Substitutions in a minibinder designed against a DUF167 family protein

The target is a DUF167 family protein from Gammaproteobacteria.

Target sequence: MVHGLATVLTIKDGCLYLSLYVQPKASRDKWLGRHGDELKLAITAPPIDGKANDHVIRLIAKQCKVAKSKVTLIRGQQSRHKHIKVESPTIIPNELSQYLT

Starting binder sequence: SERSEAEIRLLILLAYHRAGRGNPSEAEVAEFRREFPGFSADILERALERLQGRPGSFRNLNAYVRAIVREAEAQ

Predicted starting complex, target first:
């Protein structure tokens, strides 16, 4: 209930799970805050599935200080609504602190 | 195991962020692990639940972990 209610960010079994709404073609990569059940993430990549997906994976891997292989796009390969799994994050981005319950 | 270690680290990260202290340094993580050798992720989760919503209460995290360990040993 408590950790599942937000659904934007959950922790289970050493993994961090993110529910994202991705906004491509931004001037910079930036967390834009919570919107409904998702965290909005602006990225500079064009709205082309392969490029946007790779950019999100690289960005999250860098921010959590893990290898790209530790970041999995669970859902949303062809959608702005993406569900991401991060295995064994070394750190959590400070921008996400307010969503940790 | 690696999985258990990753679980404990993520819970330590959670504790620091909930306390408004951002991410711990590697030295801080190592010191925490040395102070509480062998405690389970379950013990840390219970301690964090007791600390949730209490500003500045992170300074008491070690005390809560110790108290929970003592409760478990008394059984």
């Amino acid at each position: 209930m408590v950790h599942g209610l937000a659904t934007v960010l959950t922790i289970k079994d050493g993994c961090l799970y993110l529910s994202l709404y991705v906004q491509p073609k931004a001037s910079r990569d930036k967390w834009l805050g919570r919107h409904g059940d998702e965290l909005k993430l602006a990225i500079t990549a064009p709205p082309i599935d392969g490029k946007a997906n790779d950019h999100v994976i690289r960005l999250i891997a860098k921010q959590c200080k893990v290898a790209k292989s530790k970041v999995t796009l669970i859902r949303g390969q062809q959608s702005r609504h993406k569900h991401i799994k991060v295995e064994s994050p070394t750190i959590i981005p400070n921008e996400l602190s307010q969503y940790l319950t | 195991s690696e999985r258990s270690e990753a679980e404990i680290r993520l819970l330590i990260l959670l504790a620091y962020h909930r306390a408004g202290r951002g991410n711990p340094s590697e030295a801080e993580v190592a010191e925490f692990r040395r102070e509480f050798p062998g405690f389970s992720a379950d013990i840390l989760e219970r301690a964090l639940e007791r600390l949730q919503g209490r500003p500045g209460s992170f300074r008491n995290l070690n005390a809560y972990v110790r108290a929970i360990v003592r409760e478990a040993e008394a059984q």

All structures and binding effects described here are computed, not measured, and would need confirming by experiment.

1. The design p.Glu7Gln/p.Arg18Lys/p.Glu35Arg/p.Leu61Ile is predicted to improve binding and becomes the parent. In binder helix 1, Gln7 still lies against target Asp13 and Gly14, but without the like charge that Glu7 brought near Asp13. Lys18 touches target Thr101, whose backbone Arg18 had hydrogen-bonded. Binder positions 35 and 61 make no lasting target contact. Relief of repulsion is a plausible cause, although no substitution is isolated.

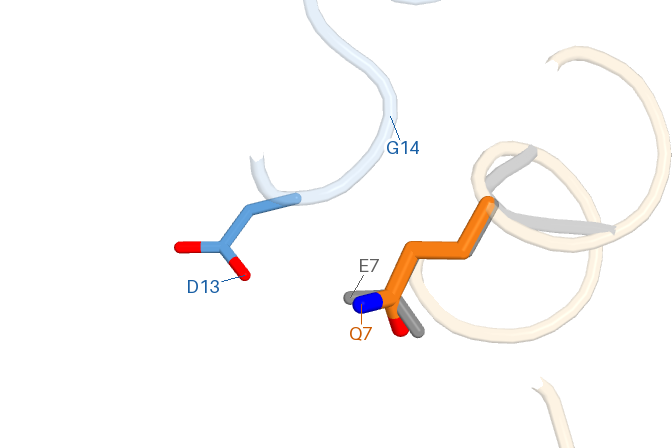
The p.Glu7Gln substitution beside target Asp13 and Gly14, with the old side chain gray, the new one orange and target residues blue. Here and below, any dashes link polar atoms that lie close in one sampled model; the text follows the consensus of the predictions, so the two can differ.

2. With p.His17Asn, predicted binding is weaker. In binder helix 1, His17 rests against target Ile92, Ser97 and Leu100 and hydrogen-bonds to Ser97 and the Ile92 backbone. Asn17 keeps the packing without these bonds, and binder Asn23 loses its bond to target Asn94. The shorter amide probably cannot reproduce the ring's bonding geometry.

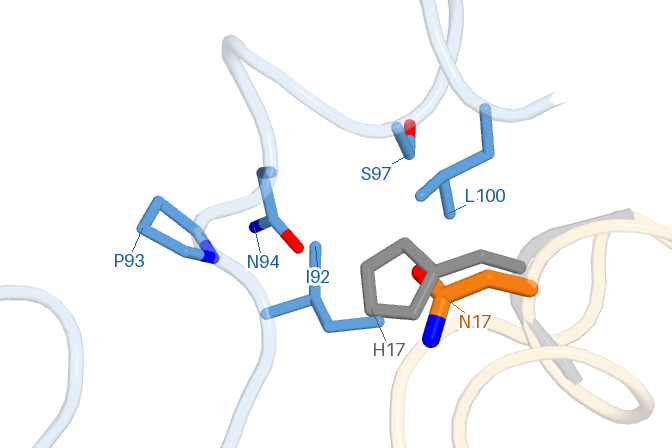
The p.His17Asn substitution with target Ile92, Asn94, Ser97 and Leu100.

3. The substitution p.His17Arg is computed to be strongly unfavorable. Arg17 bonds to target Ser97 but gives up Ile92 and Leu100, and binder Asn23 again loses its bond to target Asn94. A long, charged side chain seems a poor substitute for a compact ring that both packs and bonds.

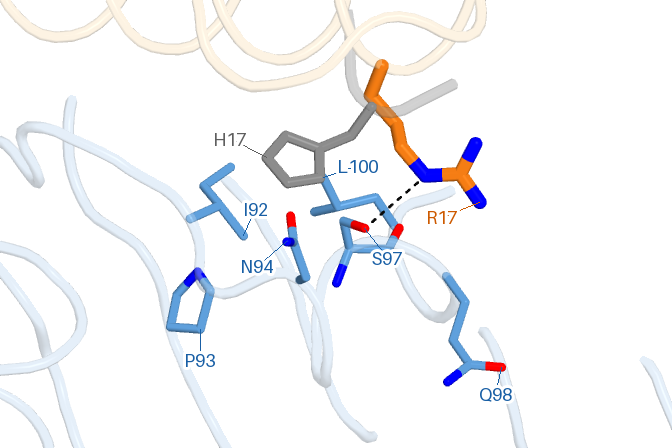
The p.His17Arg substitution with target Ile92, Ser97 and Leu100.

4. Predicted binding is much weaker with p.Leu10Asn. Leu10, in binder helix 1, sits among target Ile11, Gly14, Cys15, Pro89 and Ile92. Asn10 gains a hydrogen bond to the Gly14 backbone but no longer reaches Cys15 or Ile92. That bond probably does not repay the cost of placing an amide in a largely nonpolar site.

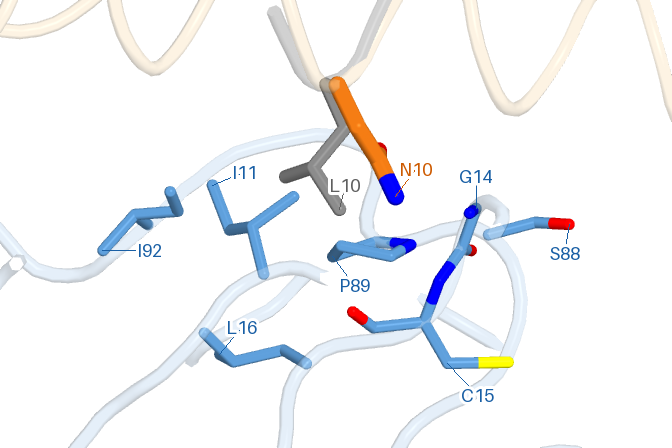
The p.Leu10Asn substitution among target Ile11, Gly14, Cys15, Pro89 and Ile92.

5. The combination p.Arg3Glu/p.Gln7Leu/p.Lys18Arg/p.Asn23Ala is predicted to impair binding severely, and no reliable complex is obtained. In the parent, binder loop residue Asn23 lies against target Ile91 and hydrogen-bonds to Asn94 and the Ile92 backbone, bonds that an alanine side chain cannot make. Binder Glu3 could also repel target Asp13, which Arg3 only grazes. Either might contribute, but the effects cannot be separated.

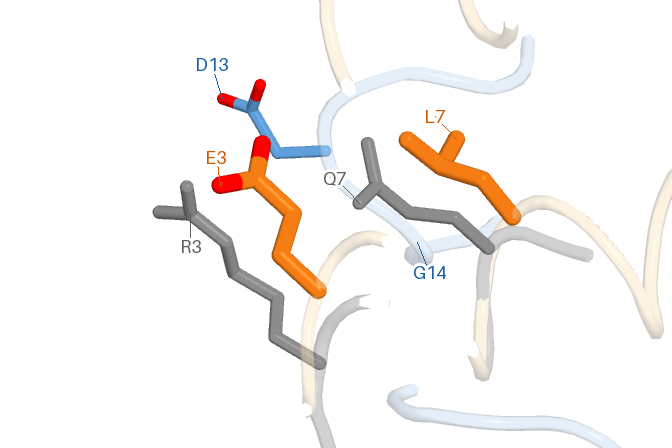
The p.Gln7Leu and p.Arg3Glu substitutions near target Asp13 and Gly14.

6. For p.Arg3Lys/p.Arg9Glu/p.Leu13Phe/p.Asn23Glu, predicted binding is far weaker, with the binder's placement uncertain. The parent holds one target loop through Arg9, bonded to the Thr90 backbone, and through Leu13 and Asn23, which meet Ile91 and Ile92. Glutamate cannot donate hydrogen bonds as arginine and asparagine do, and phenylalanine may crowd the loop, but no single cause is established.

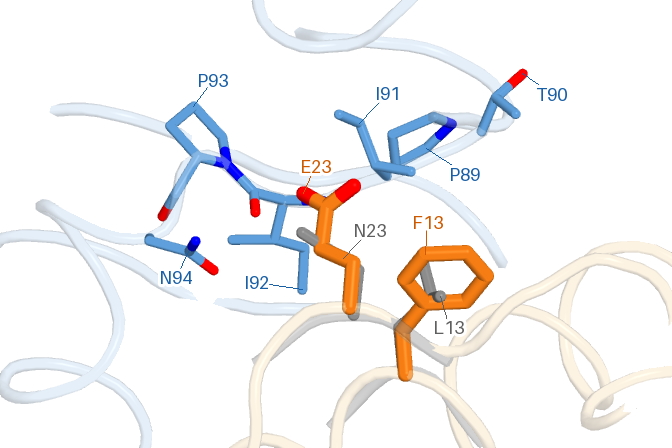
The p.Asn23Glu and p.Leu13Phe substitutions, laid onto the parent's pose, beside target Pro89 to Asn94.

7. The substitution p.Phe58Pro is computed to be favorable, and this design becomes the parent. Position 58 lies in a binder loop, where neither residue steadily touches the target. Elsewhere, binder Ala6 gains contact with target Gly14, and binder Glu45 bonds to the target Asp13 backbone despite their like charges. Binder Gln7 loosens from target Asp13 and Gly14, and binder Leu10 from target Cys15. Proline may stiffen the loop and adjust how the helices sit, although the contacts alone do not explain the gain.

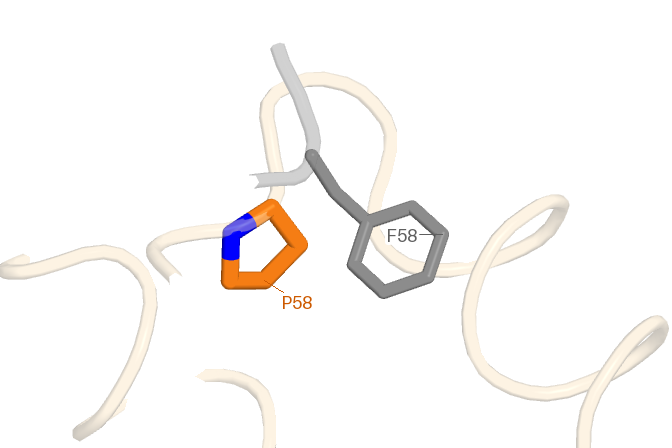
The p.Phe58Pro substitution, with the old binder laid onto the new pose and no target residue close enough to be drawn.

8. The design p.His17Arg/p.Lys18Arg/p.Asn23Ala/p.Gln52Arg is predicted to impair binding greatly and yields no dependable pose. It replaces His17 and Asn23, which both bond to the target Ile92 backbone, and also Gln52 in binder helix 3, which bonds to the target Ile11 backbone. Arg17 was costly alone in design 3 and may be part of the cause.

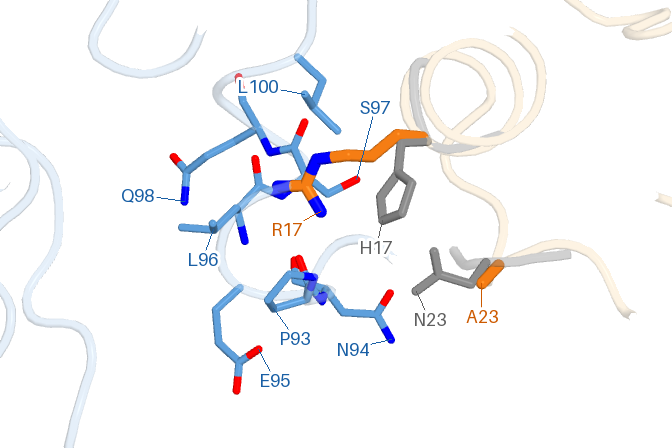
The p.His17Arg and p.Asn23Ala substitutions, laid onto the parent's pose, near target Asn94, Ser97 and Leu100.

9. With p.Lys18Leu, predicted binding is essentially unchanged, and the parent is kept. Leu18 settles against target Leu100 and Thr101, which Lys18 only brushes, while binder Gln52 loses its hold on target Ile11. The added packing may be offset by that loss, or may be worth little at the edge of the site.

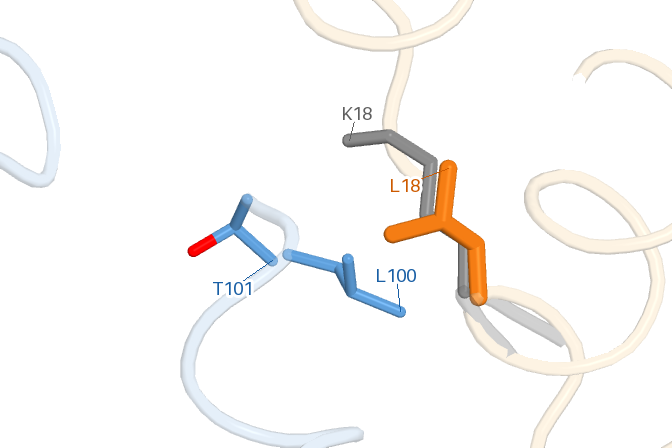
The p.Lys18Leu substitution beside target Leu100 and Thr101.

10. The substitution p.Glu45Trp is computed to be highly unfavorable. Glu45, in binder helix 3, lies against target Lys12 and bonds to the Asp13 backbone. Trp45 touches both residues but lacks the bond, and binder Leu48 parts from target Ile11. Although a like charge near Asp13 is removed, a bulky ring appears to suit this polar patch less well than a carboxylate.

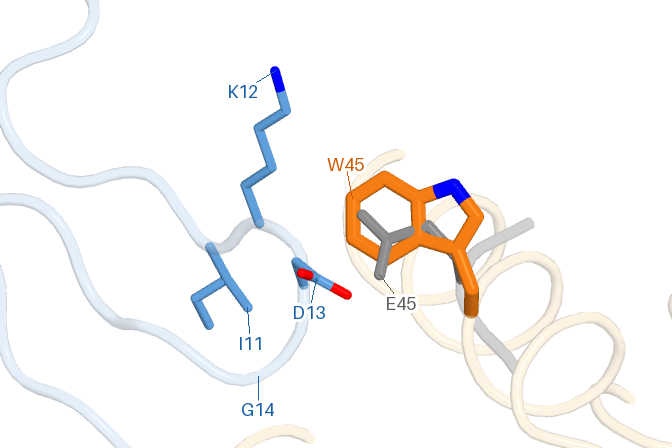
The p.Glu45Trp substitution beside target Ile11, Lys12, Asp13 and Gly14.

11. The substitution p.Leu48Ile is predicted to be about neutral and is not retained. Either residue in binder helix 3 rests on target Ile11, and binder Leu10 regains contact with target Cys15. The site seems to accept either branching of an aliphatic side chain of this size.

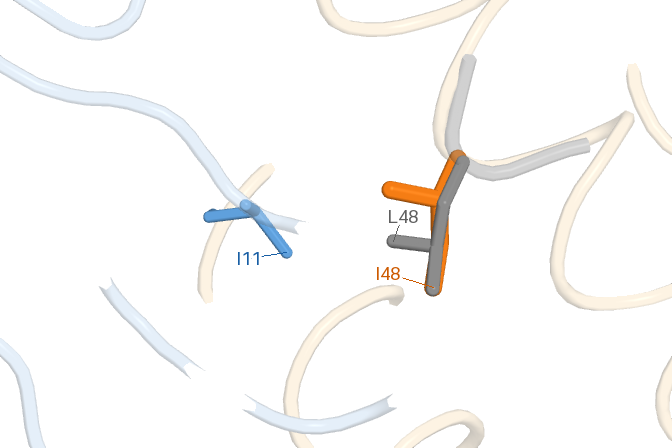
The p.Leu48Ile substitution against target Ile11.

12. Predicted binding is much weaker for p.Arg3Val/p.Leu10Tyr/p.Leu13Trp/p.Glu26Ile, which cannot be placed with confidence. Valine cannot form the salt bridge that binder Arg3 makes with target Asp13 in this parent, whereas binder Glu26 had only skimmed target Thr90. Large aromatics may overfill the space that binder Leu10 and Leu13 occupy against target Ile11, Pro89, Ile91 and Ile92, though neither is tested alone.

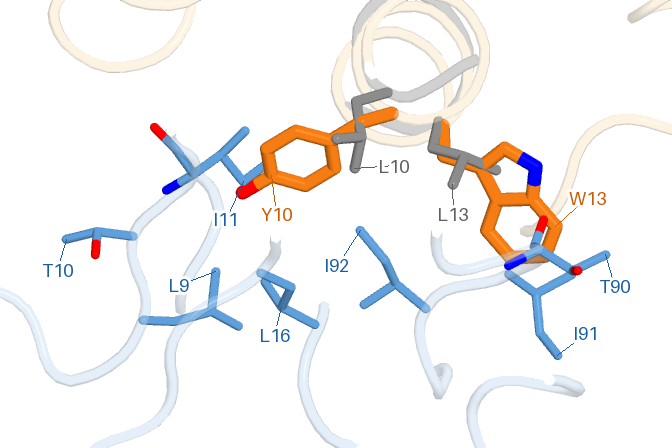
The p.Leu10Tyr and p.Leu13Trp substitutions, laid onto the parent's pose, near target Ile11, Thr90, Ile91 and Ile92.

13. Applied to the Pro58 parent, p.Leu10Asn is predicted to impair binding, less severely than in design 4. Asn10 keeps target Ile11 and Gly14 but loses Pro89, while binder Leu13 picks up target Pro89 and Thr90. Both backgrounds suggest that position 10 needs nonpolar packing.

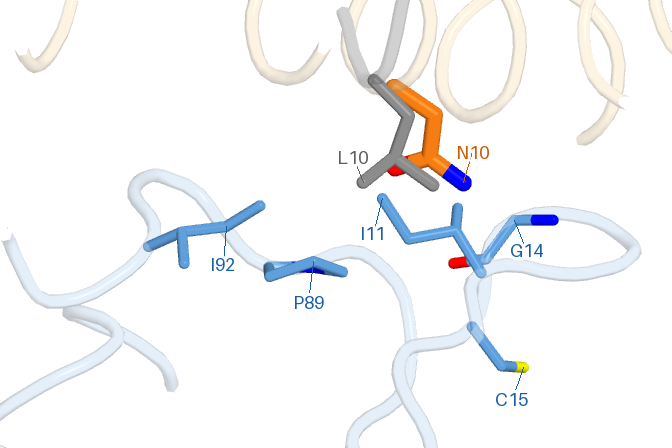
The p.Leu10Asn substitution with target Ile11, Gly14, Cys15, Pro89 and Ile92.

14. The substitution p.Gln7Lys leaves predicted binding about the same, so the parent stands. Lys7 forms a salt bridge with target Asp13, which Gln7 scarcely reaches, while binder Ala6 loses target Gly14. Since binder Arg3 already pairs with Asp13, further positive charge may add little.

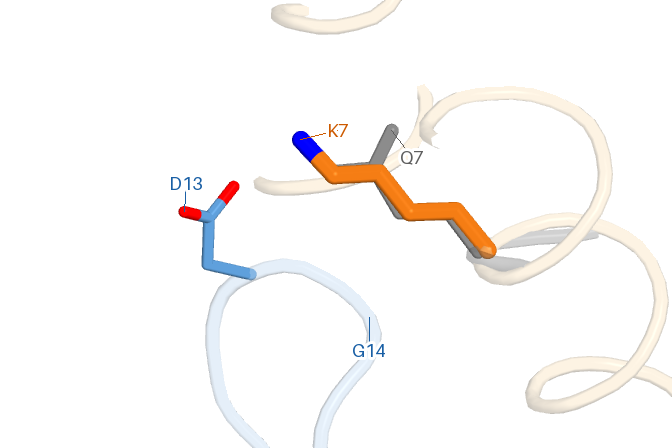
The p.Gln7Lys substitution beside target Asp13 and Gly14.

15. The design p.Lys18Arg/p.Phe36Tyr/p.Ile43Val/p.Pro58Phe is computed to be unfavorable. Arg18 restores the hydrogen bond to the target Thr101 backbone, and binder positions 36, 43 and 58 make no persistent target contact. The contact changes of design 7 largely reverse: binder Ala6 leaves target Gly14, and binder Glu45 loses its bond to target Asp13. Binder Arg3 also loses its salt bridge. This fits a benefit from Pro58, although the other substitutions may contribute.

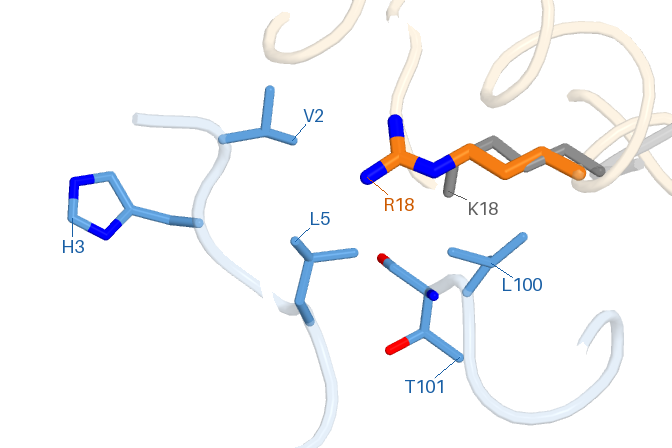
The p.Lys18Arg substitution near target Leu100 and Thr101.

16. With p.Asn23Leu, predicted binding is far weaker. Leu23 still touches target Ile91 but makes no hydrogen bond to Asn94 or the Ile92 backbone, and binder His17 also loses target Ile92 and Leu100. Together with designs 2 and 3, this suggests that His17 and Asn23 support each other's contacts.

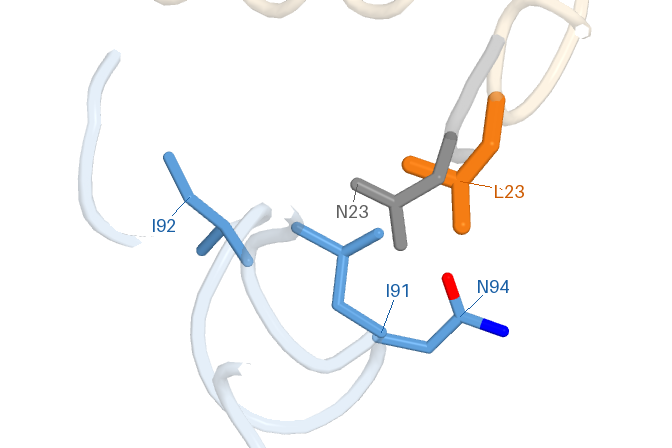
The p.Asn23Leu substitution beside target Ile91, Ile92 and Asn94.

The best design overall is design 7, which carries p.Glu7Gln/p.Arg18Lys/p.Glu35Arg/p.Phe58Pro/p.Leu61Ile. Its interface is modelled with confidence, and its predicted binding is much stronger than that of the starting binder.

Final binder sequence: SERSEAQIRLLILLAYHKAGRGNPSEAEVAEFRRRFPGFSADILERALERLQGRPGSPRNINAYVRAIVREAEAQ

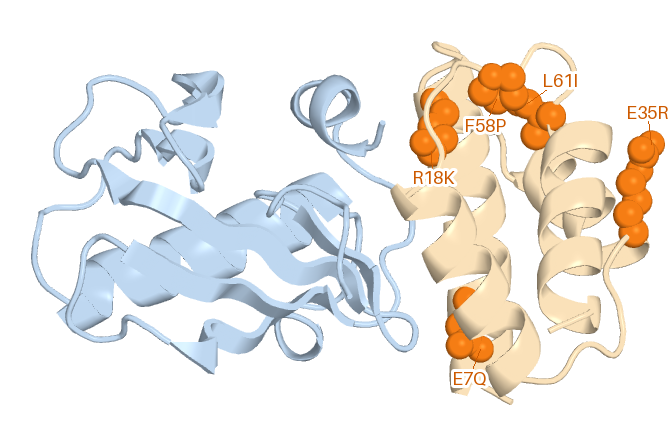
The final complex, with the target pale blue, the binder pale orange and the side chains that differ from the start as orange spheres.

The predictions favor a binder that pairs aliphatic packing with hydrogen bonds to the target's backbone. The clearest preferences are for binder His17 and Asn23, bonded to target Ile92, Ser97 and Asn94, and for binder Leu10, against target Ile11, Gly14 and Pro89. Binder Leu13 and Leu14 extend the nonpolar surface, and binder Arg9 and Gln52 bond to the backbone of target Thr90 and Ile11, although none of these is varied alone.

Around target Lys12 and Asp13, the favored binder has Arg3, Glu45 and either glutamine or lysine at position 7. Binder position 18 accepts lysine or leucine, position 48 accepts leucine or isoleucine, and position 58, away from the interface, prefers proline to phenylalanine. The predictions argue against asparagine at binder position 10, asparagine or arginine at 17, leucine at 23 and tryptophan at 45. Aromatics at 10 and 13 are also suspect, on the weaker evidence of combined substitutions.